# Fitting a minibinder to a Clostridium head decoration protein

The surface this minibinder covers, on a head decoration protein from Clostridium, is a patch of strands and neighbouring loops, with hydrophobic side chains among histidines and charged groups.

Target sequence: MRQSSYTLGAKQNKLRLIAGDHFISLPLKIRKGDVKTLLDSNEVLLAGTLITEDGKPVTSTTTTTDAWGVVYQDVSFKGSMSPTANADDATEVVPIFVHGALYESAVKFNADDAIKAVEKAALKLIIFGE

Starting binder: SREEIRAAVAFGDSLSPAEKAELVARYRPELERYLREDLGVRLEDLSPEVQQNHAAFFVGRLRARQ

Computed backbone of the complex, before any changes:
């Protein structure tokens, strides 16, 4: 399959800088407990959030990052079904943008410009525009 | 698929910057078309490094489909 796309958030999020419809997103099963620090007050993982290949928060420095992709659509973890008694074991399938063109301002890069530059460089298959 | 994407990335990672630059030159018409029509960007607006990475990925995907 060439791509998977969701139309719901595209107009409102303005994540995608595209004249055409092609991009590559990959579904990633993410454990709530792994991303708890990234969730907003409504327990939503917001579009534009950087994520690792393992579905975890990125660790970025002025020289290194493990950023792998960008959360493409908001995903709610509120009340998500857990297979165990631990609510943090709940999972959701999150669409992760790995190739295409995005508005730079829509991506939640690190606030430090030196670290942001490292994160942008690591996302080698994403073109950032204005 | 995830496997096809990994293979295309691995292909690109196996190449030196000079080899990637050769792919930019060799595949320029096809790469320009892909970037313009599918991604909505112009090749000439990209830094050489970005051009090289996308050329390598483009070719890596073509190879993975064979």
């Amino acid at each position: 399959m060439r791509q998977s796309s969701y139309t719901l958030g595209a107009k409102q999020n303005k994540l995608r800088l595209i004249a055409g419809d092609h991009f590559i997103s990959l579904p990633l099963k993410i454990r709530k407990g792994d991303v708890k620090t990234l969730l907003d007050s409504n327990e939503v993982l917001l579009a534009g959030t950087l994520i690792t290949e393992d579905g975890k928060p990125v660790t970025s420095t002025t020289t290194t990052t493990d950023a792998w992709g960008v959360v493409y659509q908001d995903v709610s973890f509120k009340g998500s079904m857990s297979p165990t008694a631990n609510a943090d074991d709940a999972t959701e399938v999150v669409p992760i943008f790995v190739h295409g063109a995005l508005y730079e301002s829509a991506v939640k890069f690190n606030a430090d410009d030196a670290i942001k530059a490292v994160e942008k460089a690591a996302l080698k298959l994403i073109i950032f525009g204005e | 698929s995830r496997e096809e994407i990994r293979a295309a990335v691995a292909f690109g990672d196996s190449l030196s910057p000079a080899e990637k630059a050769e792919l930019v030159a060799r595949y320029r018409p096809e790469l320009e078309r892909y970037l313009r029509e599918d991604l909505g960007v112009r090749l000439e607006d990209l830094s050489p490094e970005v051009q090289q990475n996308h050329a390598a990925f483009f070719v890596g995907r073509l190879r993975a489909r064979q």

The helical, 66-residue binder begins with I5 against target I24, F57 against I24, H99 and L125, and Y34, D38 and L39 around H22. Salt bridges link it to target E53 and K124.

All structures and outcomes here are computational predictions, and none has been measured. Each candidate is compared with its parent, the best design so far.

## 1. F57Y

Binder F57, in helix 3, rests against target I24, H99 and L125. The binder bearing F57Y is predicted to stick less well than the parent. No reliable pose emerges, but the added hydroxyl may be hard to accommodate in these largely nonpolar surroundings.

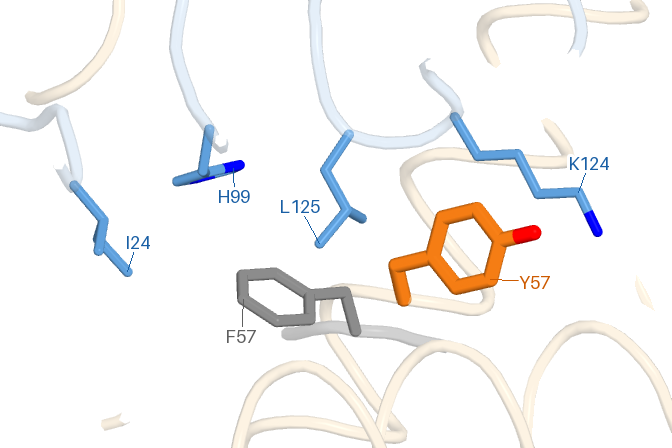
F57Y beside target I24, H99, K124 and L125, with the old side chain gray, the new one orange and target residues blue. Dashes in these pictures mark polar contacts in a single prediction; only those that persist from model to model count as bonds in the text.

## 2. R6H and L39K

Binder R6, in helix 1, forms a salt bridge with target E53, while L39, in helix 2, lies against H22. Following R6H and L39K, the complex is predicted to be less stable. Its pose is uncertain; losing either arginine's charge or leucine's packing could be responsible.

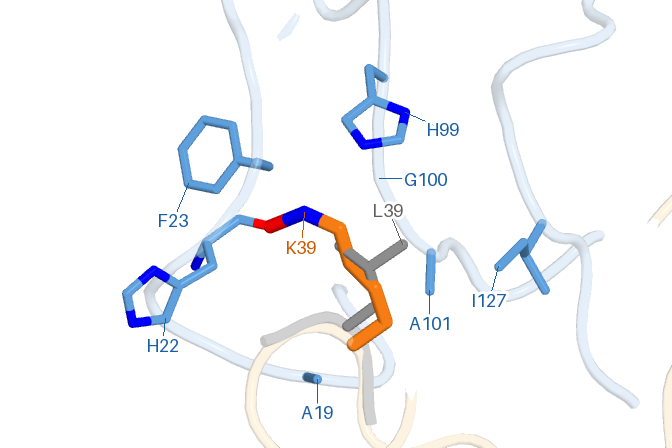
L39K near target H22, H99 and I127.

## 3. L46V and H54L

Binder loop residue L46 contacts target I127. H54, in helix 3, touches L125 and I127 and hydrogen-bonds to the K124 backbone. The modeled complex suggests that L46V with H54L tightens binding, making this the new parent.

V46 and L54 keep the nonpolar contacts, and binder N53 now bonds to the K124 backbone, though V41 eases off I127. Leucine plausibly suits this greasy spot better than histidine, but the substitutions' effects cannot be separated.

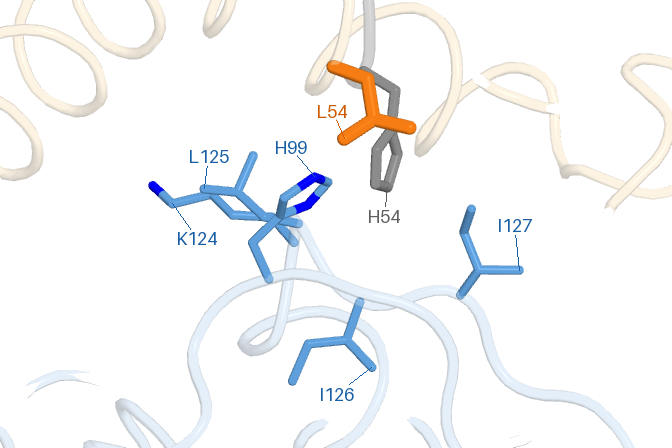
H54L among target K124, L125 and I127.

## 4. D38N

Binder D38, in helix 2, makes a backbone-to-backbone hydrogen bond with target H22. Scoring D38N suggests poorer binding. N38 still touches and hydrogen-bonds to H22, but the backbone pairing goes, and binder L54 loses its packing on I127. Aspartate may hold the local geometry better.

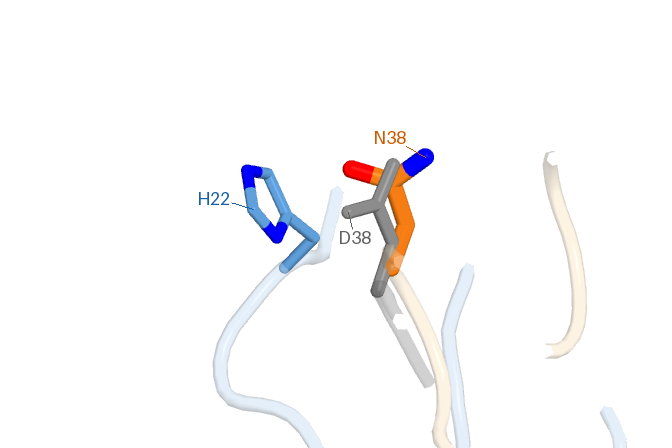
D38N next to target H22.

## 5. R2K and V41A

Binder R2, in helix 1, grazes target L26, P27, L28 and E53; loop residue V41 grazes I127. With R2K and V41A in place, the binder is predicted to underperform the parent. K2 settles against L26 and binder L39 reaches G100, but V46 comes off I127, which may outweigh those gains.

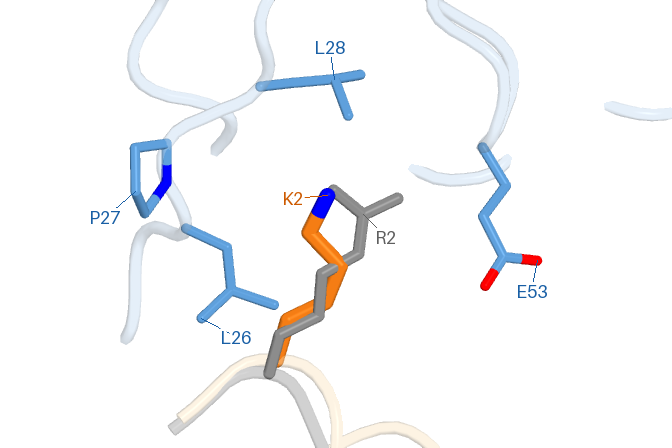
R2K near target L26, P27, L28 and E53.

## 6. I5F

Binder I5, in helix 1, sits against target I24 and L26. The binder bearing I5F is expected to stick better, and it becomes the parent. F5 gives up I24, keeps L26 and reaches W68, V98 and L125. The larger aromatic ring probably fills this hydrophobic hollow more completely.

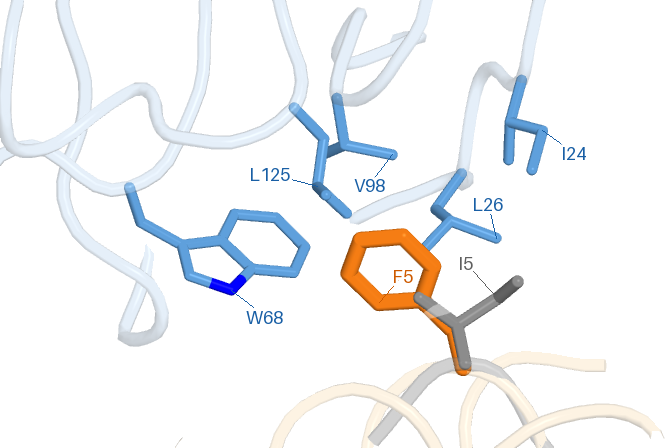
I5F with target I24, L26, W68, V98 and L125.

## 7. S1W and V9E

Binder S1, at the chain's tip, brushes target L26, and V9, in helix 1, brushes K124 and L125. Following S1W and V9E, the modeled complex is much less stable.

W1 makes only glancing contacts. E9 gains a salt bridge with K124 and a hydrogen bond to W68, but lies near the negative E53. Placing charge beside the hydrophobic hollow may cost more than those bonds return.

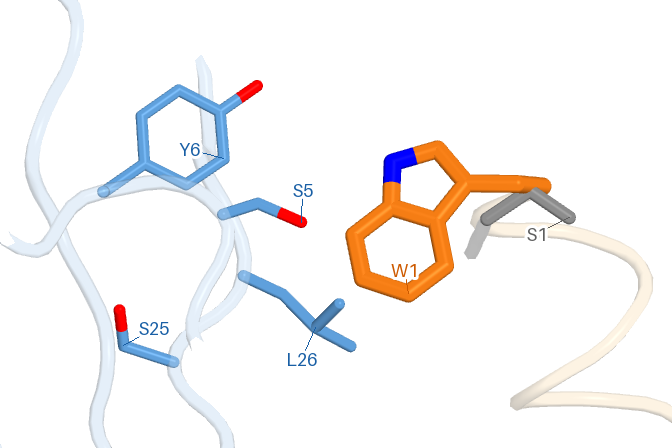
S1W near target S5, Y6 and L26.

## 8. R61N

Binder R61, in helix 3, only skims target I24. The model suggests that R61N loosens binding. The shorter asparagine makes no lasting target contact, though so small a loss hardly explains the result.

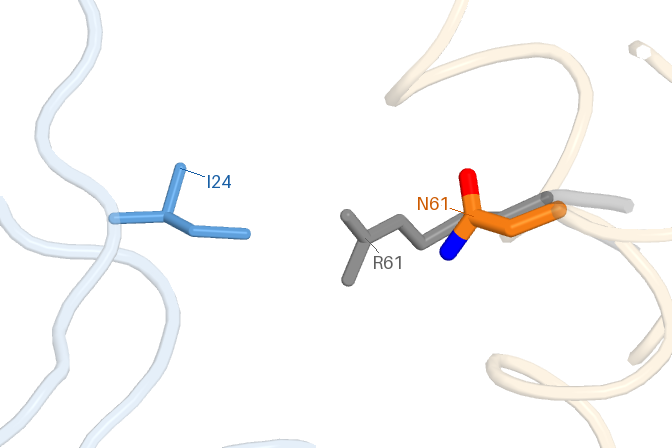
R61N near target I24.

## 9. S1F and V46S

Binder S1 lightly touches target L26, while V46 rests on I127. Scoring S1F with V46S suggests much poorer binding.

F1 lies against I24 and L26, but the small, polar S46 leaves I127. Binder Y34 also loses H22, and N53 its bond to K124. Extra packing at the tip apparently cannot offset these losses.

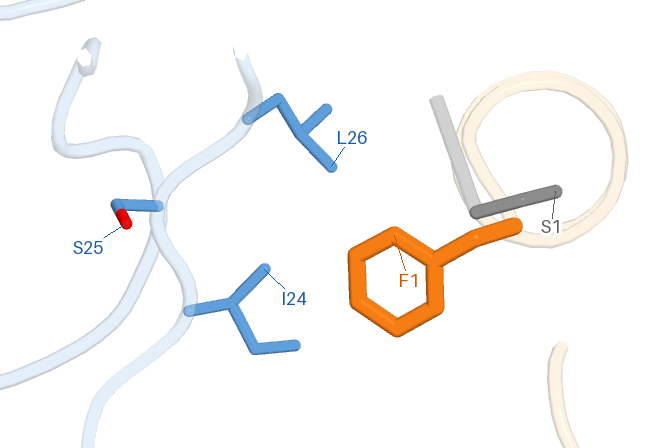
S1F beside target I24 and L26.

## 10. Y34M and L39K

In helix 2, binder Y34 hydrogen-bonds to target H22 and H99, and both Y34 and L39 lean on H22. With Y34M and L39K in place, the binder is predicted to fall far below the parent. M34, lacking the ring and hydroxyl, loses steady contact, and K39 merely grazes the site. Together they probably undo the hold on the histidines.

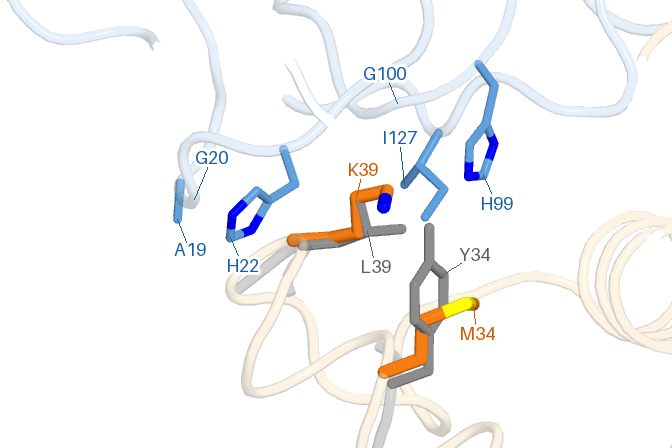
Y34M and L39K around target H22 and H99.

## 11. L35M and D38T

Binder L35, in helix 2, skims target I127, while D38 touches H22 and pairs backbones with D21 and H22. The binder bearing L35M and D38T is predicted to stick far less well.

M35 still skims I127. T38 touches H22 without the backbone bonds, and binder Y34 and L39 both leave H22. Threonine's branching may distort this stretch, although M35 could contribute.

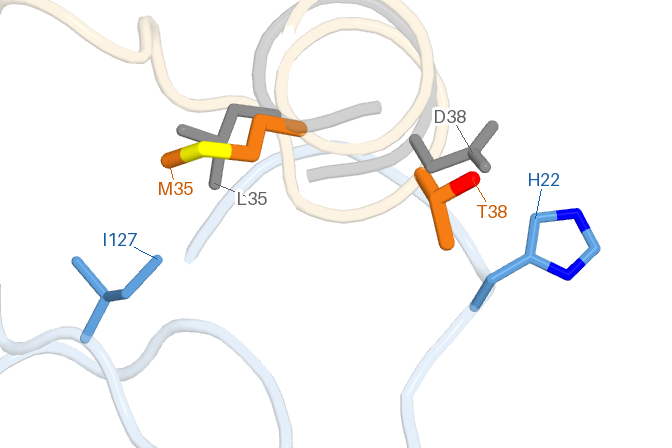
L35M and D38T near target H22 and I127.

## 12. G40F and V50E

Binder loop residue G40 brushes target I18, and V50, in helix 3, brushes K124, I126 and I127. Following G40F and V50E, the complex is predicted to be far less stable.

F40 covers A19, G20 and D21, but binder V46 loses I127 and N53 its bond to K124. The loop may need glycine's flexibility, or E50 may fit poorly beside the isoleucines.

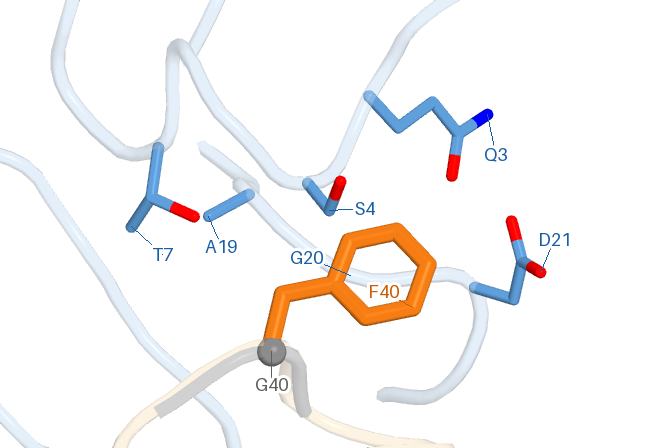
G40F beside target A19, G20 and D21.

## 13. N53S and L54Y

Binder N53 touches target K124 and bonds to its backbone, while L54 rests on L125. Modeling suggests that N53S with L54Y greatly loosens binding. No dependable pose results; serine may be too short for the bond, or tyrosine too bulky for the space.

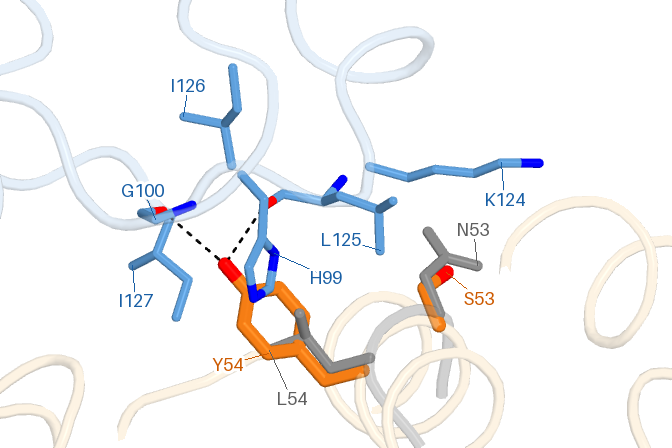
N53S and L54Y near target K124, L125 and I127.

## 14. F5M and D38E

Binder F5 contacts target L26, W68, V98 and L125, and D38 pairs backbones with D21 and H22. Scoring F5M with D38E suggests far weaker binding. M5 loses W68 and L125, while E38 keeps the H22 bond but drops D21. A less well filled hollow and a looser backbone pairing could both contribute.

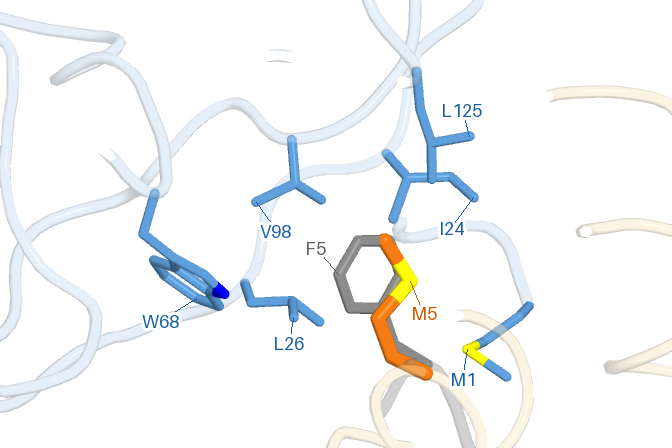
F5M among target L26, W68, V98 and L125.

## 15. D38E and L39Y

Binder D38 and L39 both lie against target H22, with D38 bonded to the D21 and H22 backbone. With D38E and L39Y in place, the binder is expected to underperform the parent.

Y39 reaches I18, G100, A101 and I127 and hydrogen-bonds to H22 and H99. However, E38 loses the backbone pairing and binder V46 leaves I127, so the new contacts may come at the expense of more useful ones.

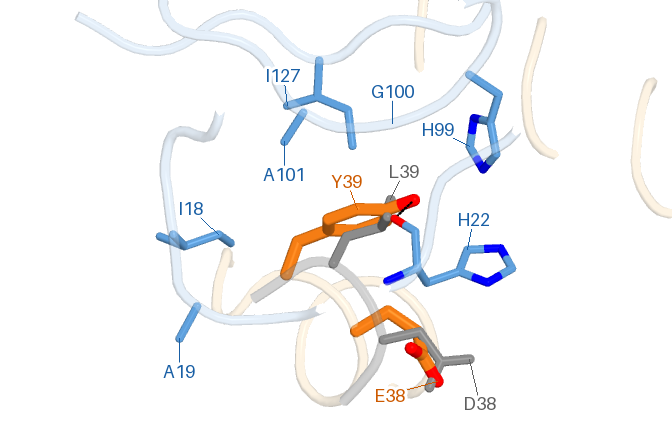
D38E and L39Y near target I18, H22, H99 and I127.

## 16. E4L and L62R

Neither binder E4, in helix 1, nor L62, in helix 3, makes lasting contact with the target. The binder bearing E4L and L62R is predicted to stick far better, and it becomes the parent.

The new residues also stay clear of the target, so contacts do not explain the gain. Helix stability or a more positive overall charge might.

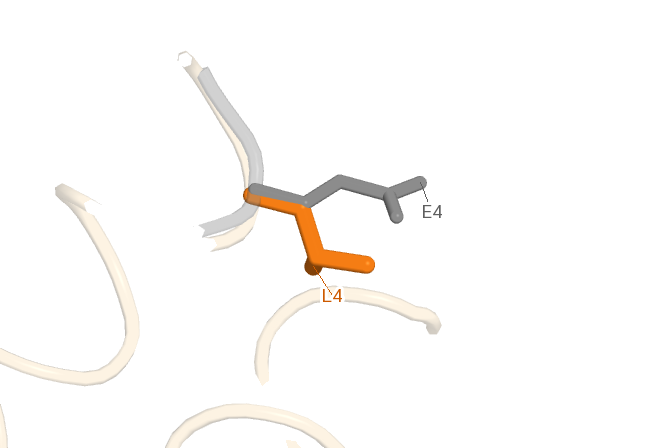
E4L, with no target residue close enough to be drawn.

## 17. V9D and V46L

Binder V9 grazes target K124 and L125, while V46 sits on I127. Following V9D and V46L, the modeled complex is much less stable.

D9 forms a salt bridge with K124, but binder F5 loses W68, N53 loses its backbone bond, and L46 only brushes I127. As with E9, an acid may disturb the hollow, though neither is tested alone.

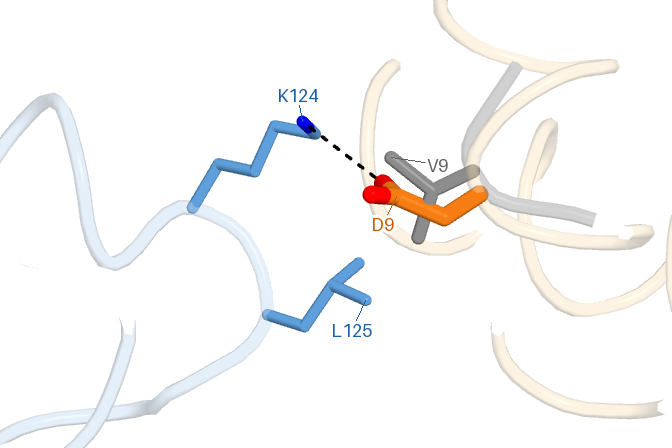
V9D beside target K124 and L125.

## What this target wants

The best design is candidate 16, carrying E4L, I5F, L46V, H54L and L62R. It is predicted to bind far better than the start, with a confidently modeled interface.

Final binder: SRELFRAAVAFGDSLSPAEKAELVARYRPELERYLREDLGVRLEDVSPEVQQNLAAFFVGRRRARQ

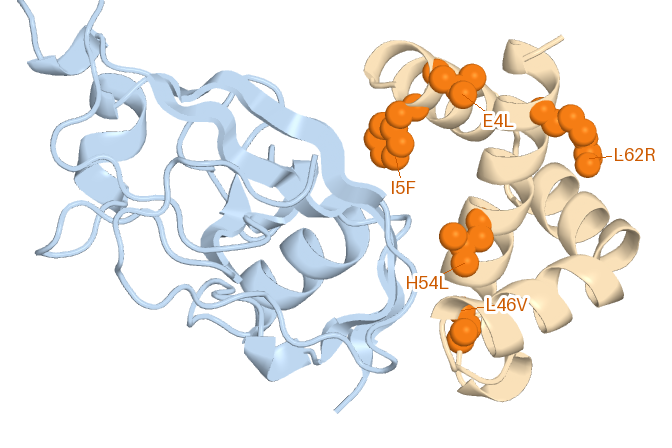
The final complex, with the target pale blue, the binder pale orange and side chains that differ from the start as orange spheres.

The predictions favor well-fitted nonpolar side chains: binder F5 in the hollow of target L26, W68, V98 and L125, F57 over I24 and L125, and the jointly introduced V46 and L54 on I127 and L125. At the target's histidines, they favor Y34 for hydrogen bonding, D38 for backbone pairing and L39 for packing.

The favored design also keeps binder R2 and R6 at target E53, and D13 and N53 at K124. Away from the interface, L4 and R62 are favored as a pair.

The predictions argue against F57Y, R61N and replacing D38. More tentatively, since these appear only in pairs, they disfavor aromatics at binder position 1, acids at 9, lysine at 39 and serine at 46. New contacts seem a poor trade when they loosen the hold on target H22, K124 or I127.